The target is a gamma-glutamylcyclotransferase AIG2-like domain-containing protein.

Target sequence: MAEEADHLFVYGKLRPDAPDNTEPLGNTCGAKKAWLMGGRLYCFNKGGQDQAAVRLDEAGHAVAGYVVKAACSGTISALLQESESKEYSPKLYERDIVEVRTEKGEQVFTYVYHRPDVDISKPVPKGDWLQRSQR

Starting nanobody binder, numbered sequentially along the chain: QVQLVESGGGLVQAGGSLRLSCAASGFTISDYFMAWYRQAPGKEREWVAAIESGDDETRYADSVKGRFTISRDNAKNTVYLQMNSLKPEDTAVYYCNVFLPRGGGRYDDYWGQGTQVTVSA

This is the structural model for those sequences.
Amino acid sequence: MAEEADHLFVYGKLRPDAPDNTEPLGNTCGAKKAWLMGGRLYCFNKGGQDQAAVRLDEAGHAVAGYVVKAACSGTISALLQESESKEYSPKLYERDIVEVRTEKGEQVFTYVYHRPDVDISKPVPKGDWLQRSQR
Amino acid sequence: QVQLVESGGGLVQAGGSLRLSCAASGFTISDYFMAWYRQAPGKEREWVAAIESGDDETRYADSVKGRFTISRDNAKNTVYLQMNSLKPEDTAVYYCNVFLPRGGGRYDDYWGQGTQVTVSA
């Protein structure tokens, strides 16, 4: 049986709470705060803009974000395509299904876009994209 | 064998302080992301605080920021939660947690048995 999920984990500008989110996801039905356990958040530059990327299999770290669910009238494929056009370009990111943990401790299987080859010299403090300029 | 044992709970008056301990065995705490959760009677479990490996970066739920401090002592393989300015709303069983990644974004999850904290008005 092929592995599938109906959630997407967002950790950069597509987060529902991102203050400068000018291209919010429209194909969603609900969002929960969650941690990508065993992942680490990095910042890289694309065309003069800071972009978020996660590496998986980074024990000791976690990434703050949201699991968003595909809209009831839509499909997970539509949500994934939207996210790729707005942030997670397939030219830069790989996609996998992982486990994340909600604030209430619930385990959720979710798609994640990640970059195994991202430059590791610029980790984001606290694994939280919205706190990347804070100390 | 991975094991987490919480201690230090008890009854305290509002405004008081407690320090919880989480003694770990079977793994080295400095290599892993570790967290405290709590669960009040009749409520869902909620995250409280976490500490990363390496730099000891810490994170807190909004409800406890400025009052609680998570820390660790690597020589004792123990994680702490210092709880100050306690409120009746902090009454809960407190659980220590670690995850051990298995690769591919998957993990094995370990919890202690919990320690009761009761804050009287």

None of these binders has been made or assayed; all structures and binding effects are predictions.

## Design 1: R59→L

Binder R59, in CDR2, packs against target K126 and hydrogen-bonds to the backbone of A62 and K126. The R59→L form is predicted to grip the target less tightly, so the starting design remains the incumbent. Leucine still touches K126, but its side chain cannot donate hydrogen bonds, which probably explains the loss.

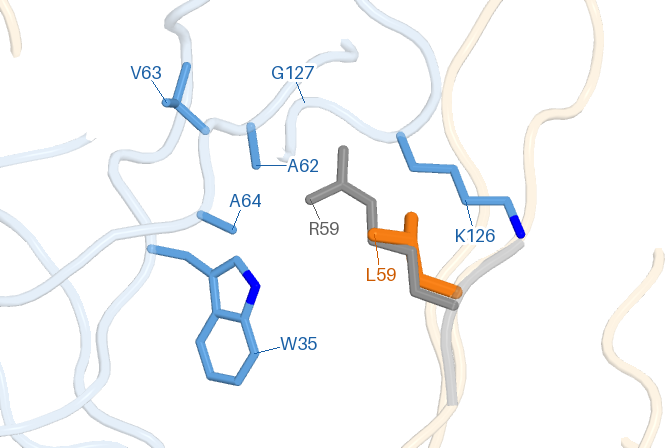
R59→L near target W35, A62 and K126, with the old side chain gray, the new one orange and target residues blue. Dashes in these pictures mark polar contacts in a single prediction; the description keeps to bonds found in a majority of the models.

## Design 2: Y32→R/E52→D

Binder Y32, in CDR1, rests on target A59, while E52, in CDR2, hydrogen-bonds to target H61. Predicted engagement improves, and this design becomes the incumbent. The shorter D52 keeps the H61 bond, and R32 only grazes target A59 and G60. These contacts do not explain the gain, and neither replacement can be credited alone.

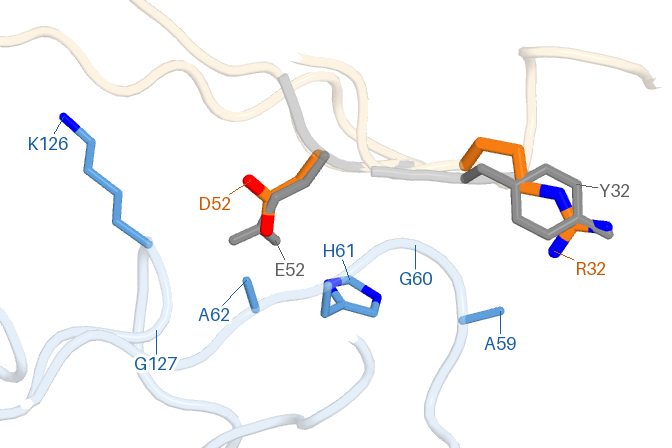
Y32→R/E52→D beside target A59, G60 and H61.

## Design 3: G105→N

Binder G105, in CDR3, forms a main-chain hydrogen bond with E99 in a target strand. The modelled interaction suffers with asparagine here, and the incumbent stands. N105 contacts target L56 instead, and binder Y107 stops packing against E99. Glycine's small size and flexibility may be what lets the loop lie along the strand.

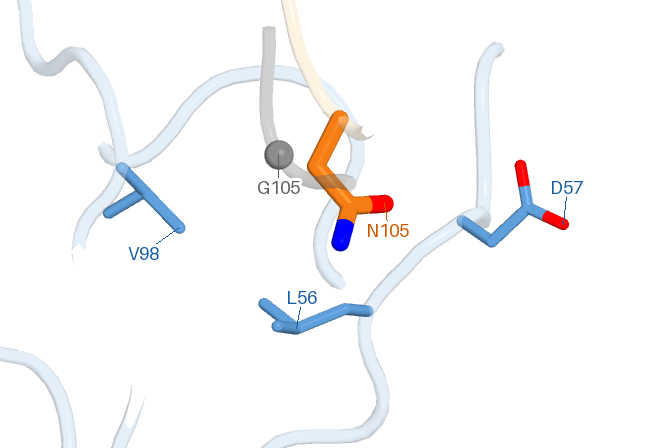
G105→N with target L56, D57 and V98.

## Design 4: S53→A/G104→H

Binder S53, in CDR2, sits against target G60, backbone bonded to backbone; G104, in CDR3, skims target D57, I97 and V98. The S53→A/G104→H form is predicted to hold the target more tightly, and both replacements are carried forward. The contacts at both positions are unchanged, leaving the source of the gain unclear. The G60 bond uses main-chain atoms, so it needs no serine hydroxyl.

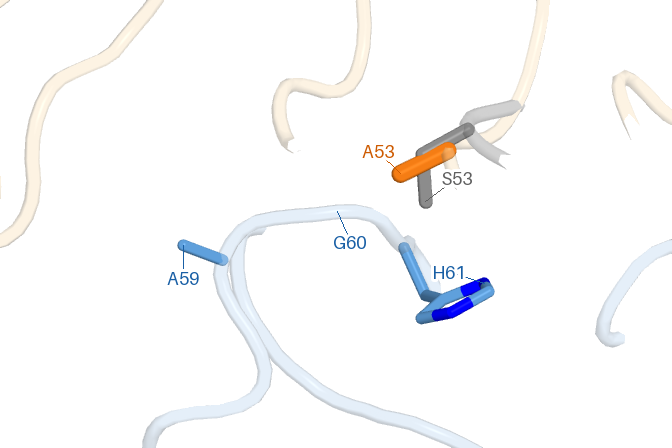
S53→A beside target A59, G60 and H61.

## Design 5: F33→Y

Binder F33, in CDR1, nestles among target M37, G60, H61 and A62. Tyrosine reduces computed engagement and is not kept. Its ring touches the same residues, but the backbone of binder T58 loses a hydrogen bond to target K126. The added hydroxyl may be hard to accommodate in this closely packed site.

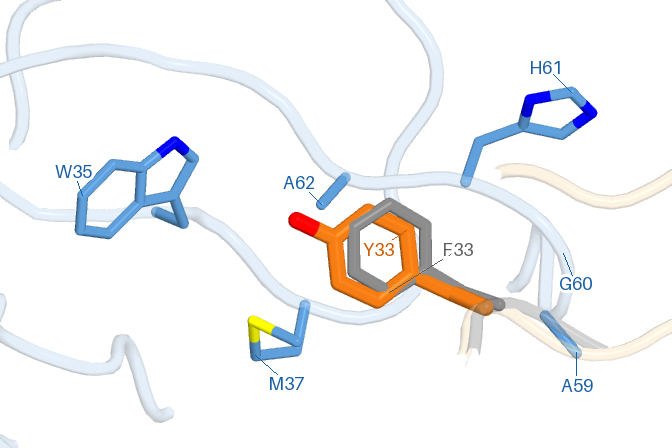
F33→Y among target M37, G60, H61 and A62.

## Design 6: R59→E/R102→K

Binder R59 bonds to the target backbone at A62 and K126, whereas R102, in CDR3, hardly reaches target E99. The predicted interaction suffers greatly, and the incumbent stays. No reliable bound arrangement emerges, so new contacts cannot be assigned. Glutamate is the likelier cause: like leucine, it cannot donate side-chain hydrogen bonds to backbone carbonyls. A contribution from K102 remains possible.

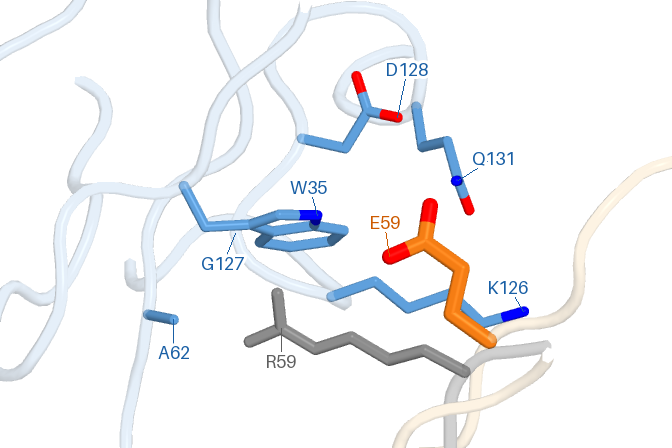
R59→E near target A62, K126 and D128.

## Design 7: D31→N/D55→R

Binder D31, in CDR1, brushes target A59 and G60, and D55, in CDR2, has no lasting target contact. The D31→N/D55→R form is expected to grip less tightly and is set aside. N31 remains peripheral and R55 finds no steady partner, so the contacts offer no explanation.

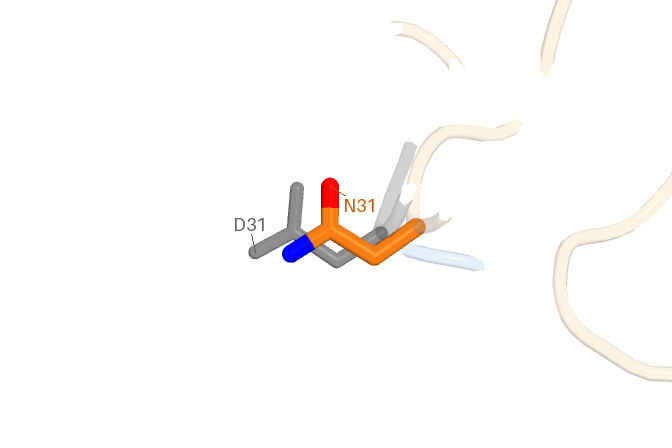
D31→N, with no target residue close enough to draw.

## Design 8: R32→N/R106→F

Binder R32 lightly touches target A59 and G60. Binder R106, in CDR3, forms a salt bridge with target E3, bonds to the I97 backbone and lies across E99 and F109. Predicted engagement falls sharply, leaving the incumbent in place.

F106 preserves the packing but neither polar interaction, and N32 only grazes G60. Binder F33 and D52 also lose contact with target H61. Removing the charged tip of R106 is a plausible cause, though the pair does not isolate it.

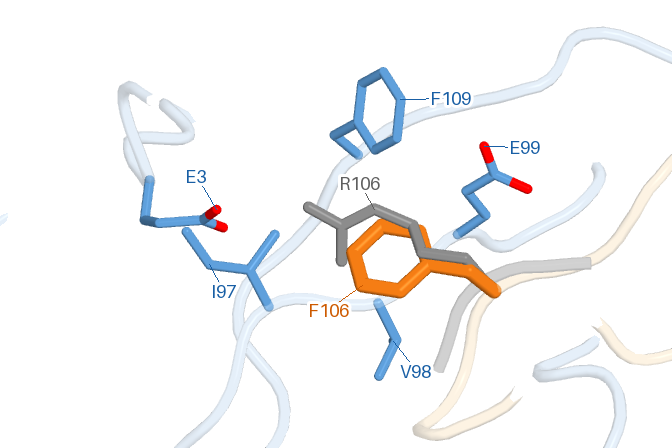
R106→F with target E3, I97, E99 and F109.

## Design 9: E57→P

Binder E57, in CDR2, lies against target P125 and K126 and hydrogen-bonds to the K126 backbone. The computed interaction with the E57→P variant suffers, so glutamate stays. Proline retains only the K126 packing, and neighbouring binder T58 loses its bond to K126 too. The rigid ring probably restricts how this segment meets the target loop.

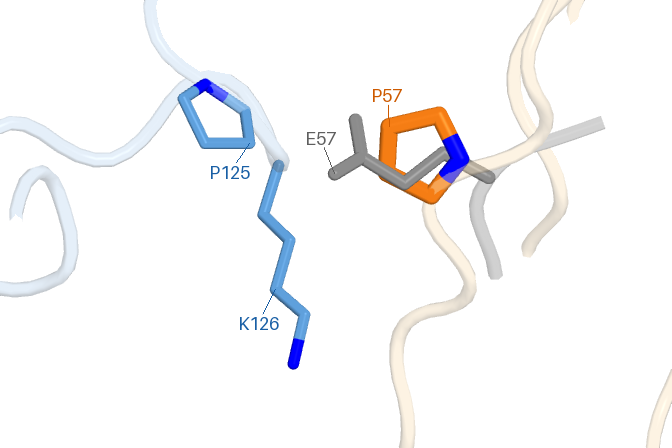
E57→P beside target P125 and K126.

## Design 10: Y107→F/D109→N

In CDR3, binder Y107 contacts target M37, E99 and Q107 and bonds through its backbone to E99; binder D109 forms a salt bridge with target R101. The Y107→F/D109→N form is predicted to grip far less tightly and is dropped.

F107 keeps tyrosine's contacts and adds a backbone bond to Q107, while N109 trades the salt bridge for a hydrogen bond. Binder F99 and P101 also lose target A59. The missing charge pair is the likelier cause, although the lost hydroxyl may contribute.

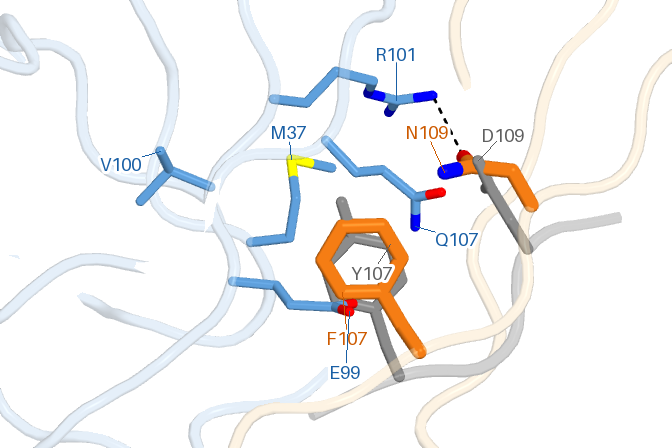
Y107→F/D109→N with target M37, E99, R101 and Q107.

## Design 11: R32→F

Binder R32 makes only glancing contact with target A59 and G60. Phenylalanine greatly reduces modelled engagement, and arginine is retained. F32 settles onto A59, but binder Y37 and N97 lose their hydrogen bonds to target R101, and binder F99 leaves target G38. Closer local packing may therefore shift the binder at the expense of contacts elsewhere.

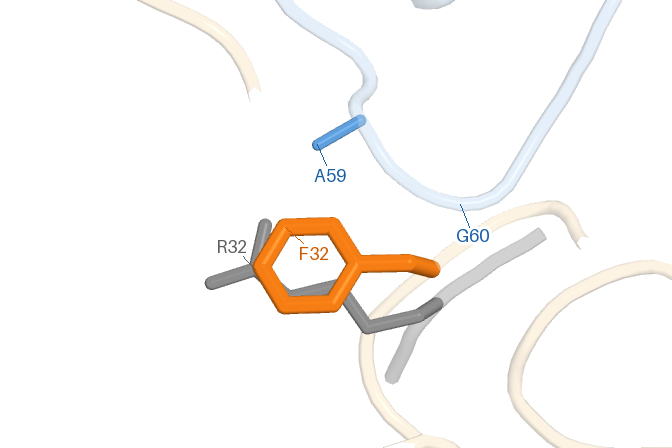
R32→F beside target A59 and G60.

## Design 12: Y107→W

Binder Y107 fits against target M37, E99 and Q107. The predicted interaction suffers with tryptophan, and the incumbent holds. W107 keeps M37 and Q107, but packs against target R101 in place of E99 and hydrogen-bonds to the E99 backbone. The larger ring apparently needs a different, less favorable seat.

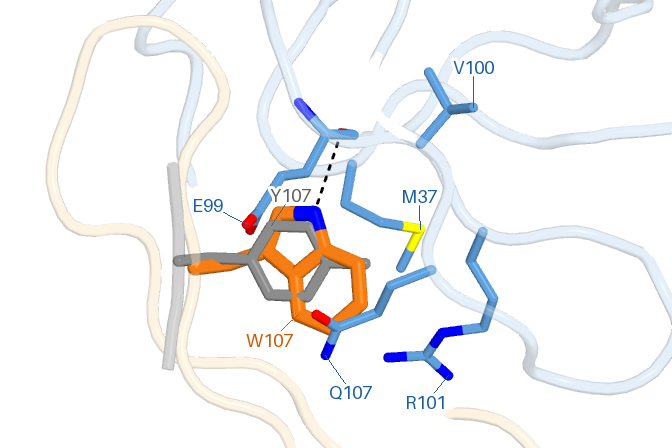
Y107→W among target M37, E99, R101 and Q107.

## Design 13: G105→S/Y107→G

Binder G105 and Y107 both bond to target E99 through their backbones, and the tyrosine also covers M37, E99 and Q107. The G105→S/Y107→G form has a weaker predicted grip and is not adopted.

S105 contacts target D57 and V98, G107 scarcely reaches E99 and R101, and the E99 bonds disappear. Either replacement could be responsible. Because removing the whole ring here costs less than design 10 does, suspicion in that design leans further toward D109→N.

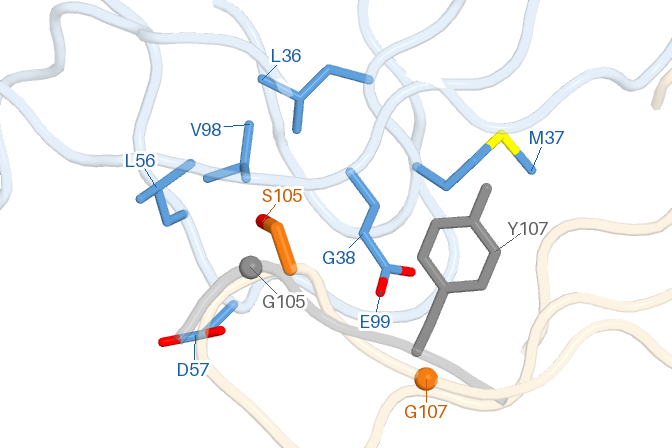
G105→S/Y107→G with target M37, D57, V98 and E99.

## Design 14: A53→S/R106→P

Binder A53 sits against target G60, while R106 engages target E3, I97, E99 and F109. Computed engagement drops steeply, and neither replacement is kept. The variant cannot be placed on the target with confidence. Since earlier incumbents accommodate S53, proline is the stronger suspect: it removes arginine's charge and reach and constrains the CDR3 backbone.

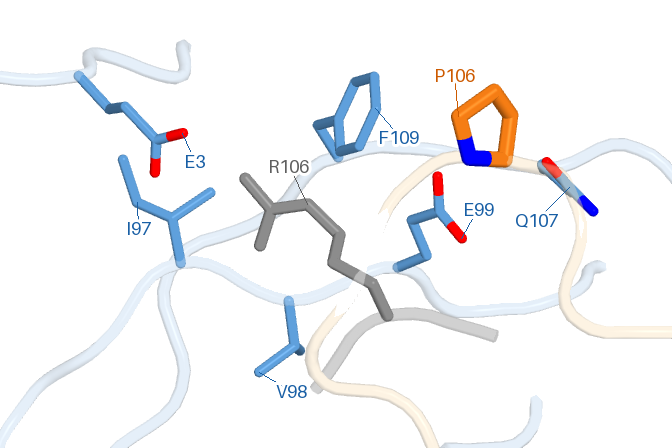
R106→P laid onto the incumbent's pose, near target E3, I97, E99 and F109.

## Design 15: L100→R

Binder L100, in CDR3, makes no persistent contact with the target. The predicted interaction benefits from L100→R, which gives a new incumbent. R100 has no steady target partner either. Elsewhere, binder D31 gains a main-chain bond with target G60, and binder P101 and G105 engage target D57, while binder E57 loses its P125 packing and its bond to the K126 backbone. The effect is probably indirect, perhaps through the shape of CDR3.

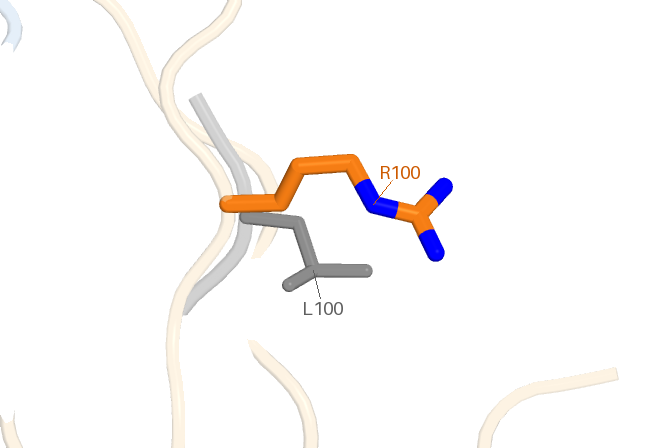
L100→R, with no target residue near enough to show.

## Design 16: F99→A

Binder F99, in CDR3, spans target M37, G38 and A59. The F99→A form is predicted to hold the target less tightly, so the incumbent stands. Alanine reaches only M37, and binder P101 loses contact with target D57. A methyl group seems too small to fill the space the ring occupies.

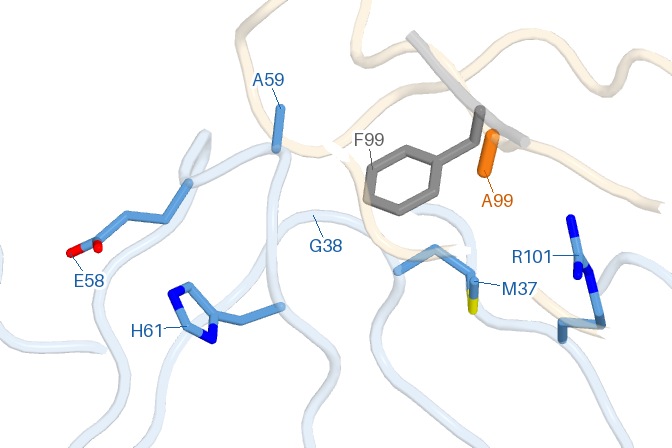
F99→A with target M37, G38 and A59.

## The resulting binder

Design 15 is the best overall. It carries Y32→R/E52→D/S53→A/L100→R/G104→H, has a confidently modelled interface and is predicted to bind far better than the starting nanobody.

Final sequence: QVQLVESGGGLVQAGGSLRLSCAASGFTISDRFMAWYRQAPGKEREWVAAIDAGDDETRYADSVKGRFTISRDNAKNTVYLQMNSLKPEDTAVYYCNVFRPRGHGRYDDYWGQGTQVTVSA

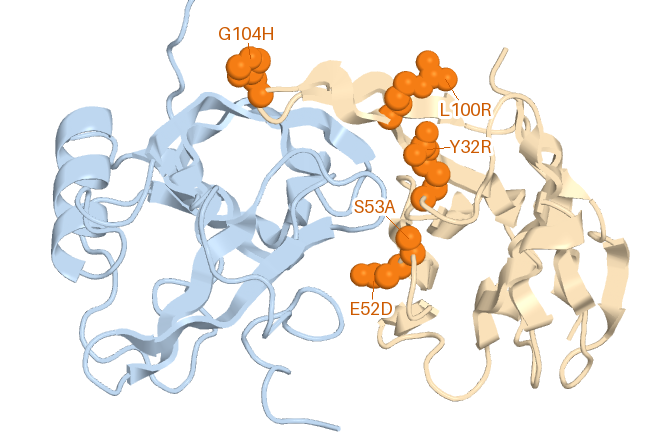
The whole final complex, with the target pale blue, the binder pale orange and side chains that differ from the start as orange spheres.

The predictions favor aromatic packing around target M37, supplied by binder F33, F99 and Y107. The fit is specific: an added hydroxyl at 33, alanine at 99 and a larger ring at 107 each weaken predicted binding.

Around these rings, they favor matched polar groups. Binder R59 donates hydrogen bonds to the target backbone at A62 and K126, and binder E57 pairs with target K126. Binder R106 and D109 form salt bridges with target E3 and R101, respectively, although the evidence for their importance comes from paired replacements. Glycine at binder 105 preserves the main-chain bond to target E99.

The predicted gains come with conservative replacements at binder 52 and 53 and with arginine or histidine at the more peripheral positions 32, 100 and 104; among these gains, only L100→R is made alone. Overall, the predictions favor exploring such margins while keeping the central rings and charge pairs, and avoiding phenylalanine at 32, a side chain at 105, and proline at 57 or, probably, 106.